# Substitutions in a nanobody designed against a DUF4279 protein

The target is the DUF4279 domain-containing protein from Gimesia chilikensis.

Target sequence: MAYFVSRADEAPLDPDRVESILSAGQSIVQWELVSTVPDLQGTCEFRSRMDQIAEVRVFTALISFEGDEDAILEFALWFQSQYDLPLVFGHPAAPAEIELTSIQTVEDLQSAMEDEWG

Starting nanobody, numbered sequentially along the chain: QVQLVESGGGLVQAGGSLRLSCAASGFTSSIFKAHWYRQAPGKEREWVAAIRWSDGSTHYADSVKGRFTISRDNAKNTVYLQMNSLKPEDTAVYYCNVITVENNEIFGEYWGQGTQVTVSA

Structure prediction before any mutation:
């Protein structure tokens, strides 16, 4: 669970919006809502265009990932395209989080990671 | 094993101030992000404020901007919420939430039990 996506303003993700997006996503496999009071926690797999897998875990304020890096990056960009507020892509060890709204492709995101994280 | 304990709640008159604390203990991981939420009787829980541990950056819900300040003490693993210019609408149970990391991986998300804040007119 190294990489994560969160809102740029650090507010929590809207649980109804997240559920709507992940339950309807064509590349999402086995979305399962795991509810505990008072929080939304759910899991799924994301299958990339190249059939690579990212495992997705949803917390209150962020989404964390395991699996194939290219699939993770593809998910992050796809999720930003579905979520109507600015998101950032990060890693706990990284010096900065990357704003996703201006990034178009996995290659652009990889370049931003290299530029910002070294 | 991981415990978050909120304190500092109480009864205060409108226009007054309170300082909430959330002390984290019982884990070897470190805090990565922390939030305050609140829930008034019969209402949905709402987010109040956030702080990122690495750089101390803060964010606030519009309803509390300019009145509330979230802060941290890294040495004590403690999150604070300074609440000024309190209004009756701020009456709620306040909860802290922390996300922790271990070995540069997201380790877990934890909630406190809450502390009651009551603001009288």
């Amino acid at each position: 669970m190294a990489y994560f996506v969160s809102r740029a303003d650090e507010a929590p993700l809207d649980p109804d919006r997240v559920e709507s997006i992940l339950s309807a996503g064509q590349s999402i496999v086995q979305w399962e809502l795991v509810s505990t009071v008072p929080d939304l926690q759910g899991t799924c797999e994301f299958r990339s265009r190249m059939d690579q897998i990212a495992e997705v875990r949803v917390f209150t304020a962020l989404i964390s990932f395991e699996g194939d890096e290219d699939a993770i990056l593809e998910f992050a960009l796809w999720f930003q395209s579905q979520y109507d507020l600015p998101l950032v892509f990060g890693h706990p060890a990284a010096p900065a989080e990357i704003e996703l709204t201006s990034i178009q492709t996995v290659e652009d995101l990889q370049s931003a990671m290299e530029d910002e994280w070294g | 094993q991981v415990q978050l304990v909120e304190s500092g709640g109480g009864l205060v008159q409108a226009g007054g101030s309170l300082r909430l604390s959330c002390a984290a203990s019982g884990f070897t991981s470190s805090i990565f992000k922390a939030h305050w939420y609140r829930q008034a009787p019969g209402k949905e829980r709402e987010w109040v404020a956030a702080i990122r541990w690495s750089d101390g950056s803060t964010h606030y819900a519009d309803s509390v901007k300019g009145r509330f300040t979230i802060s941290r003490d890294n040495a004590k693993n403690t999150v604070y919420l300074q609440m000024n210019s309190l209004k009756p609408e701020d009456t709620a149970v306040y909860y802290c939430n922390v996300i922790t990391v271990e070995n540069n991986e997201i380790f877990g998300e934890y909630w406190g039990q809450g502390t009651q804040v009551t603001v009288s007119a």

All structures and binding effects described here are computed, not measured.

## Round 1: A50L and N97R

Binder A50 in CDR2 rests against target E10, while binder N97 in CDR3 has no steady partner. The pair merits a look because it is predicted to impair binding. L50 still meets target E10 and R97 reaches target A61, but framework W47 loses target A11 and P12. The added bulk may shift this target loop.

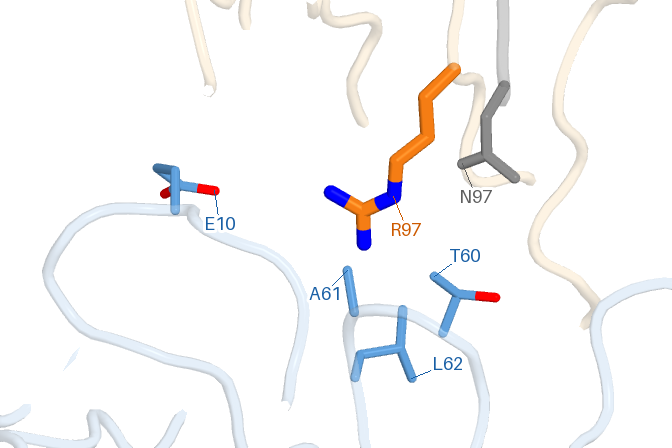
N97R near target E10, T60, A61 and L62, with the old side chain gray, the new one orange and target residues blue. The close-ups each come from a single predicted structure, whose polar contacts are dashed; the text follows the consensus of the predictions, so the two can differ.

## Round 2: R52K and H59L

In CDR2, R52 forms a salt bridge with target E97, and H59 lies against target D9 and E10. Following these substitutions, predicted binding is essentially unaltered, and the starting design remains the incumbent. L59 keeps the histidine's partners while K52 loses the bridge, which may therefore contribute little.

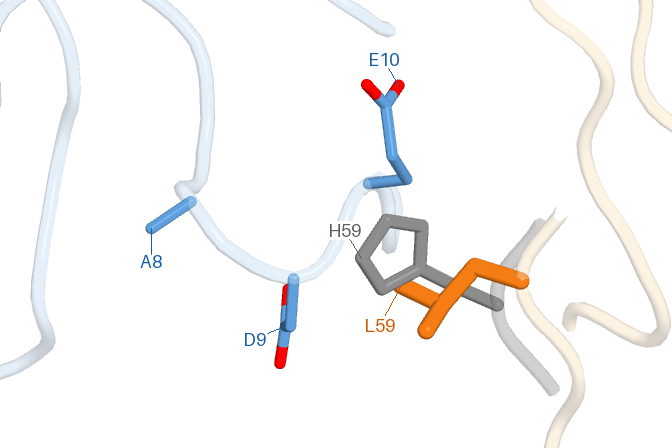
H59L beside target A8, D9 and E10.

## Round 3: S57R and N104L

S57 in CDR2 has no steady partner, and N104 in CDR3 contacts target H91. The predicted effect of the substitutions is that binding gets stronger, and this design becomes the incumbent.

R57 stays unengaged, but the L104 backbone hydrogen-bonds to that of target A2, and binder F107 gains target A2, F4 and F59. A rearranged CDR3 that buries this ring could explain the gain, although neither substitution is tested alone.

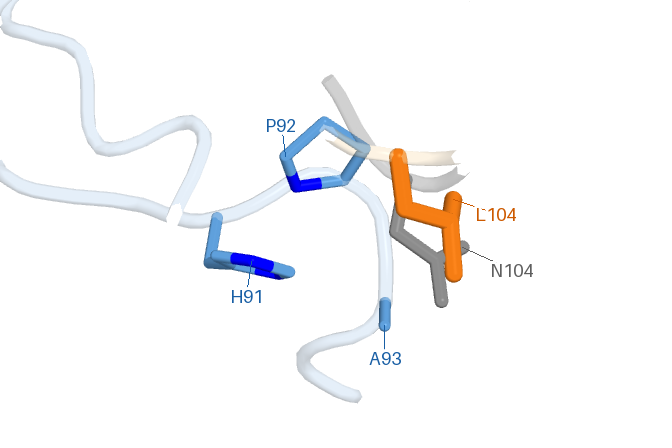
N104L beside target H91, P92 and A93.

## Round 4: F107I and E109Q

In CDR3, F107 sits among target A2, F4, F59, L62, S64 and P92. Binder E109 contacts target D39 and F59 and hydrogen-bonds to the side chain and backbone of target T60. The pair is notable for greatly impairing predicted binding.

I107 loses target F59, L62 and P92, while Q109 trades the T60 bonds for one to the backbone of target D39. Both poorer filling of a hydrophobic patch and the lost polar anchor probably contribute.

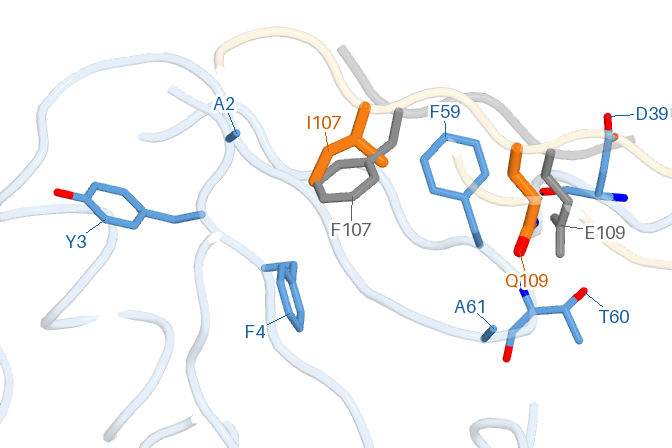
F107I and E109Q with target A2, F4, D39, F59 and T60.

## Round 5: S30D and L104G

S30 in CDR1 has no steady partner, and L104 makes the backbone bond to target A2. Following these substitutions, predicted binding is reduced. D30 remains unengaged, G104 only grazes the target, and binder F107 loses target A2, F4 and F59. Flexible glycine may loosen the loop that positions the ring.

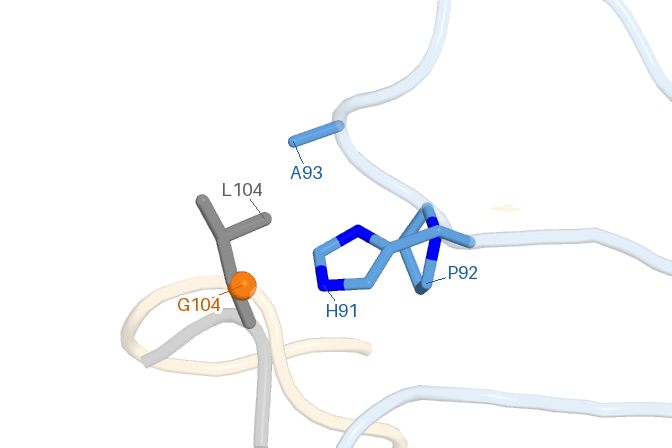
L104G beside target H91, P92 and A93.

## Round 6: G56S and L104G

G56 in CDR2 makes no lasting contact, while L104 again starts bonded to target A2. The expected effect of the substitutions is that binding gets weaker. S56 finds no partner, and the CDR3 contacts change as in round 5, pointing to the shared L104G as the probable cause.

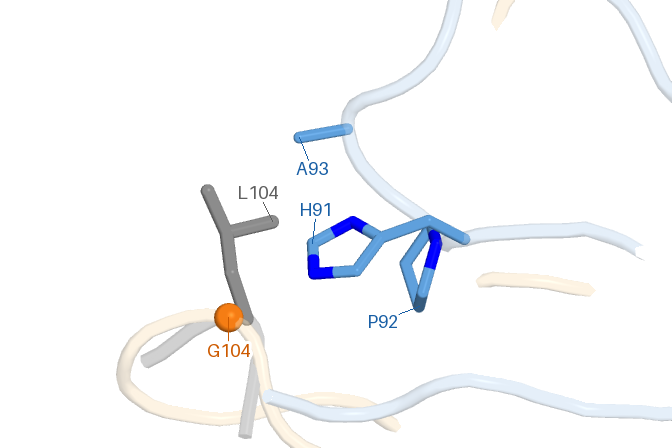
L104G near target H91, P92 and A93.

## Round 7: R52T and R57N

In CDR2, R52 pairs with target E97, whereas R57 has no steady partner. These substitutions deserve a look because they improve predicted binding, and both enter the incumbent.

Neither new residue holds a steady contact, though framework W111 gains target P38. The contacts do not readily explain the improvement, but the salt bridge from position 52 again appears dispensable.

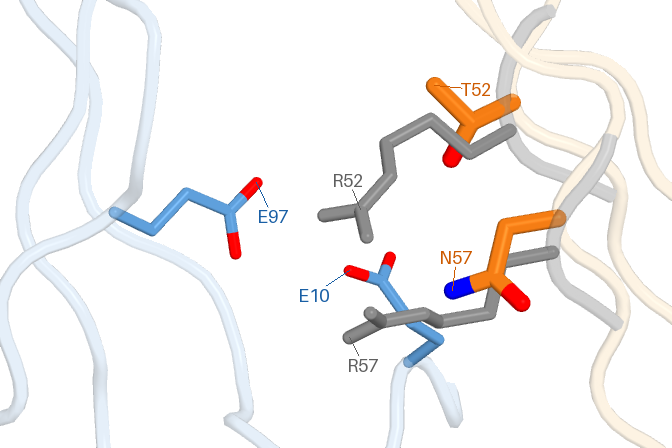
R52T and R57N with target E10 and E97.

## Round 8: V101P and G108S

In CDR3, V101 rests on target P92 and G108 brushes target F59. Following these substitutions, predicted binding is sharply reduced. Both contacts persist, although binder F32 loses target L62. The cost may lie in loop shape, since introducing proline and removing glycine each restrict the backbone.

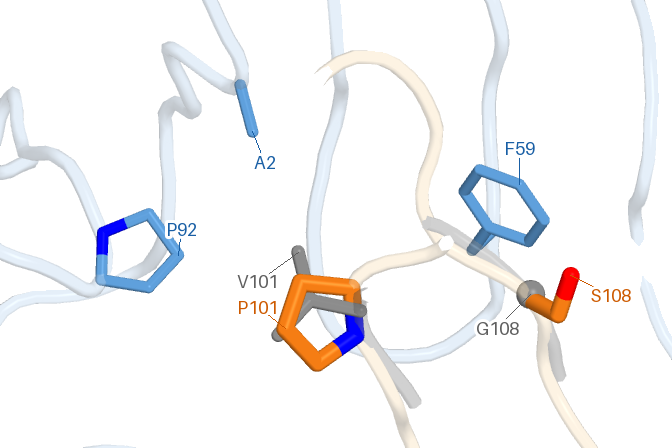
V101P and G108S with target A2, F59 and P92.

## Round 9: H59N and E109D

Binder H59 contacts target D9 and E10, hydrogen-bonding to the D9 backbone. Binder E109 bonds to target T60, close to the like charge of target D39. The predicted effect of the substitutions is that binding gets much weaker.

N59 only skims target E10. D109 bonds to the backbone of target T60 and A61 but misses the T60 side chain. Both replacements may be too small to reach as their predecessors do.

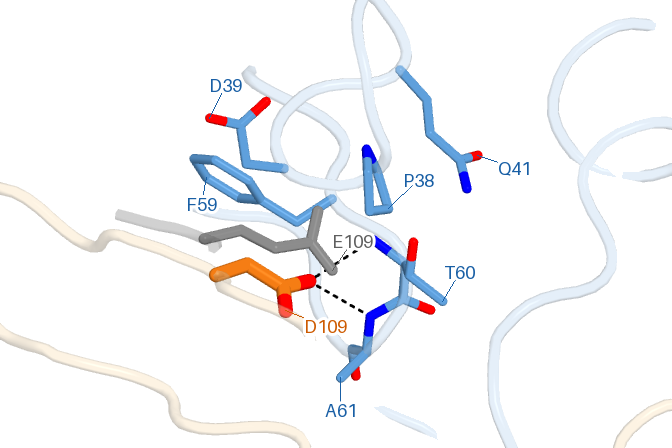
E109D with target D39, F59, T60 and A61.

## Round 10: K33Y and E105I

K33 in CDR1 forms salt bridges with target E10 and E97, while E105 in CDR3 grazes target M1 and A2. The pair is of interest because it impairs predicted binding.

Y33 hydrogen-bonds to target S6 and meets target L62, and I105 stays peripheral. A neutral ring probably cannot make up for a positive charge between acidic side chains.

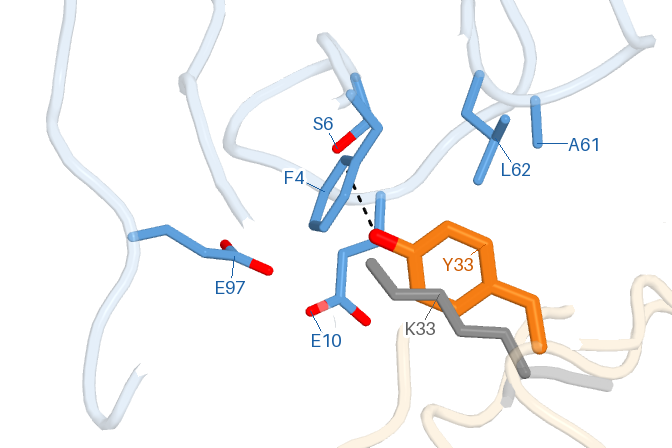
K33Y with target S6, E10, L62 and E97.

## Round 11: E105Q and E109L

Binder E105 lightly touches target M1 and A2, and binder E109 bonds to target T60. Following these substitutions, predicted binding is greatly reduced. Q105 keeps its marginal contacts, while L109 lies against target D39 and F59 without the T60 bonds. Their loss probably outweighs any relief of repulsion from D39.

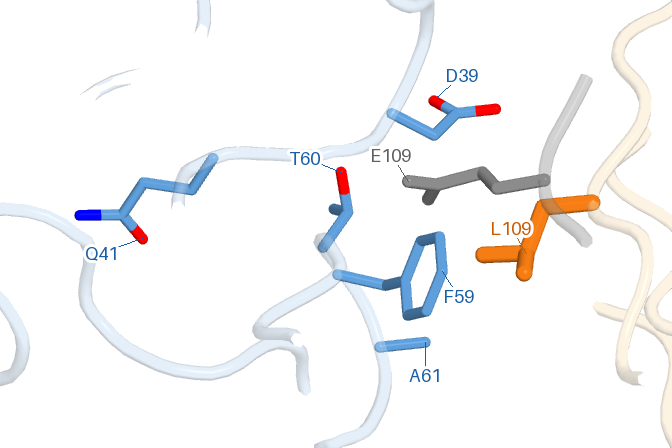
E109L with target D39, F59 and T60.

## Round 12: H59Y and F107M

Binder H59 sits against target D9 and E10, and F107 occupies the patch around target F4. The computed effect of the substitutions is that binding gets weaker. Y59 keeps its neighbors but loses the backbone hydrogen bond, and M107 has no steady contact. A flexible chain may fill the patch less well than a rigid ring.

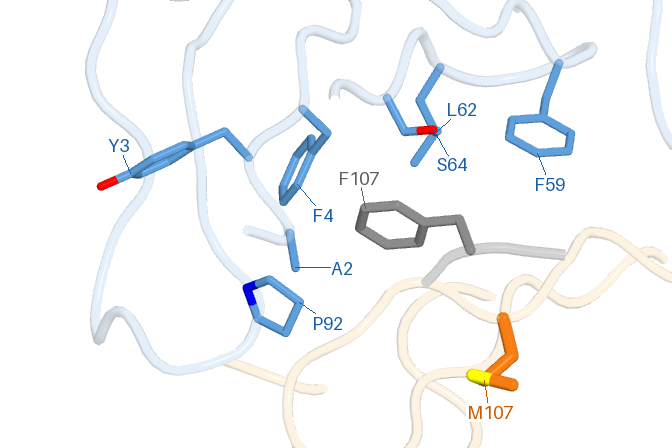
F107M with target A2, F4, F59, L62 and P92.

## Round 13: F107W and G108S

Binder F107 fills the same patch, with G108 skimming target F59. Following these substitutions, predicted binding is reduced. Both new residues keep their predecessors' partners, so the contacts offer little explanation. The larger ring may fit less comfortably, or serine may strain the loop, as suspected in round 8.

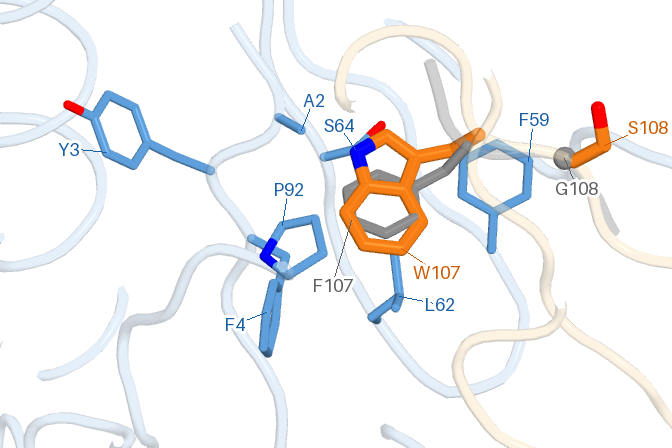
F107W and G108S with target F4, F59, L62 and P92.

## Round 14: I99L and E109V

In CDR3, I99 touches target L62 and E109 bonds to target T60. The pair merits attention because it impairs modelled binding. L99 retains target L62, while V109 meets target D39 and F59 but has no polar group for T60. The missing hydrogen bonds are again a plausible cause.

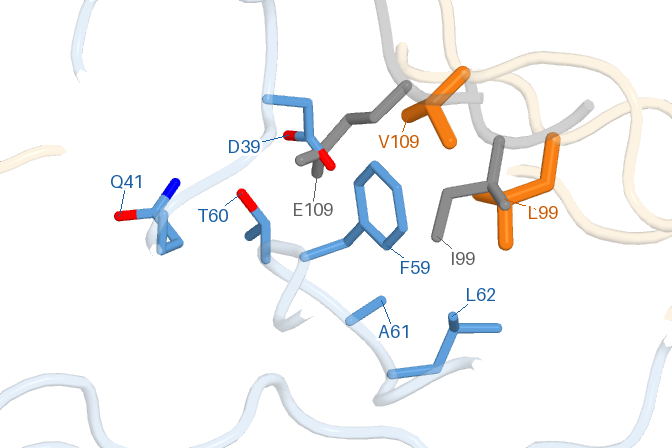
E109V and I99L with target D39, F59, T60 and L62.

## Round 15: F32Y and L104K

F32 in CDR1 nestles against target F4, L62 and P92. In this incumbent, L104 only brushes target A2, H91, P92 and A93. The predicted effect of the substitutions is that binding gets much weaker.

K104 makes the backbone bond to target A2 and contacts target A93, but binder Y32 and I99 both lose target L62. The added hydroxyl may suit this nonpolar site poorly, though the lysine could share the cost.

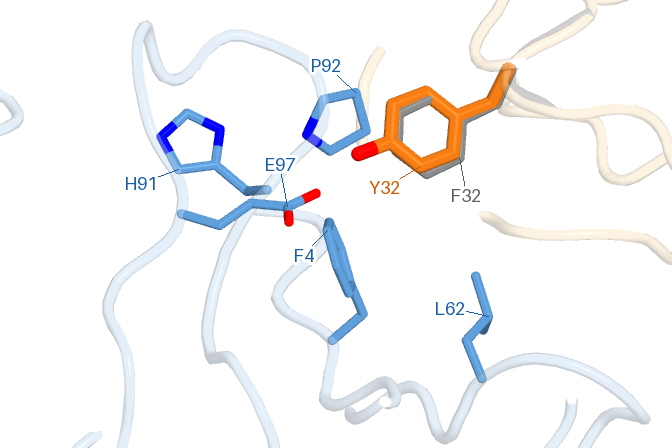
F32Y with target F4, L62 and P92.

## Round 16: K33R and I106T

Binder K33 bridges target E10 and E97, while I106 in CDR3 now has no steady partner. Following these substitutions, predicted binding is enhanced, and both enter the incumbent.

R33 keeps the salt bridges, contacts target F4 and hydrogen-bonds to target S6. Binder H35, A50 and T52 also engage target E10, while T106 only grazes target E66. Arginine's broad guanidinium group may organize this polar network, although its effect is not isolated.

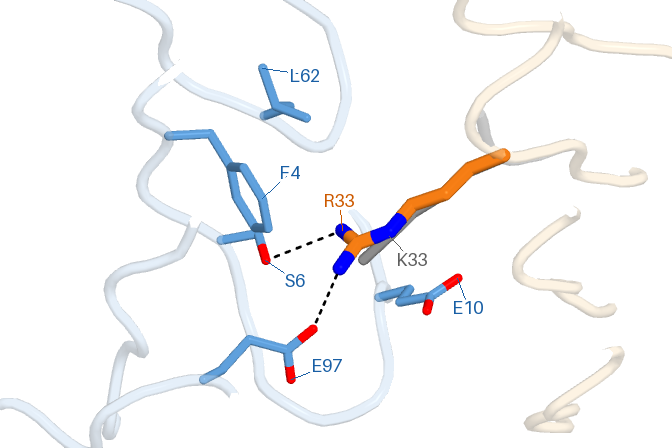
K33R with target F4, S6, E10 and E97.

## Round 17: F32I and F107E

Binder F32 and F107 share target F4, L62 and P92, with F107 also reaching target A2, F59 and S64. The expected effect of the substitutions is that binding gets far weaker. No reliable bound arrangement emerges, so new contacts cannot be assigned. Removing both rings and adding a charge plausibly disrupts the hydrophobic center of the interface.

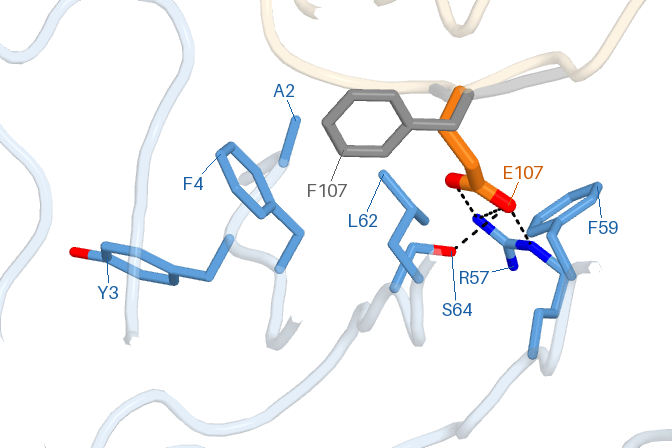
F107E with target A2, F4, F59, L62 and S64.

## Final design and what the target favors

The best design is that of round 16, which is predicted to bind far better than the start. It carries K33R, R52T, S57N, N104L and I106T.

Final sequence: QVQLVESGGGLVQAGGSLRLSCAASGFTSSIFRAHWYRQAPGKEREWVAAITWSDGNTHYADSVKGRFTISRDNAKNTVYLQMNSLKPEDTAVYYCNVITVENLETFGEYWGQGTQVTVSA

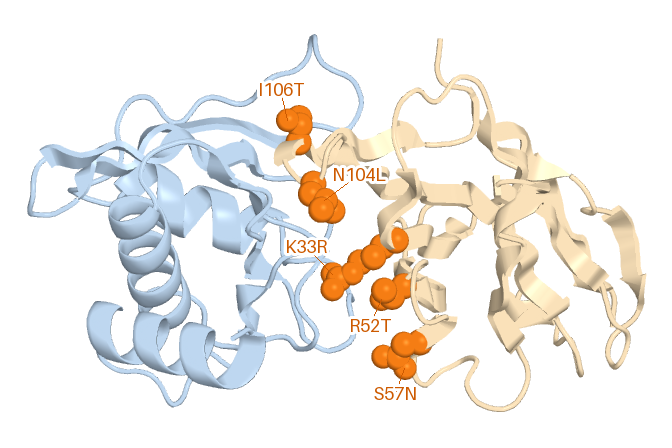
The final complex, with the target pale blue, the binder pale orange and side chains that differ from the start as orange spheres.

The predictions favor phenylalanines at binder positions 32 and 107, covering the hydrophobic surface around target F4, L62 and P92. They also favor polar anchors on either side: arginine at 33 for target S6, E10 and E97, and glutamate at 109 for target T60. The best design supports these with leucine at 104, histidine at 59 and small neutral polar residues at 52 and 57. Framework Y37, W47 and W111 add contacts but are never varied.

Because every round pairs substitutions, preferences at single positions remain inferences. Within that limit, the predictions disfavor replacing either phenylalanine, removing the charge at 33, shortening or neutralizing E109, and crowding positions 50 and 97. They also disfavor changes likely to disturb the CDR3 backbone, such as proline at 101, glycine at 104 or serine at 108.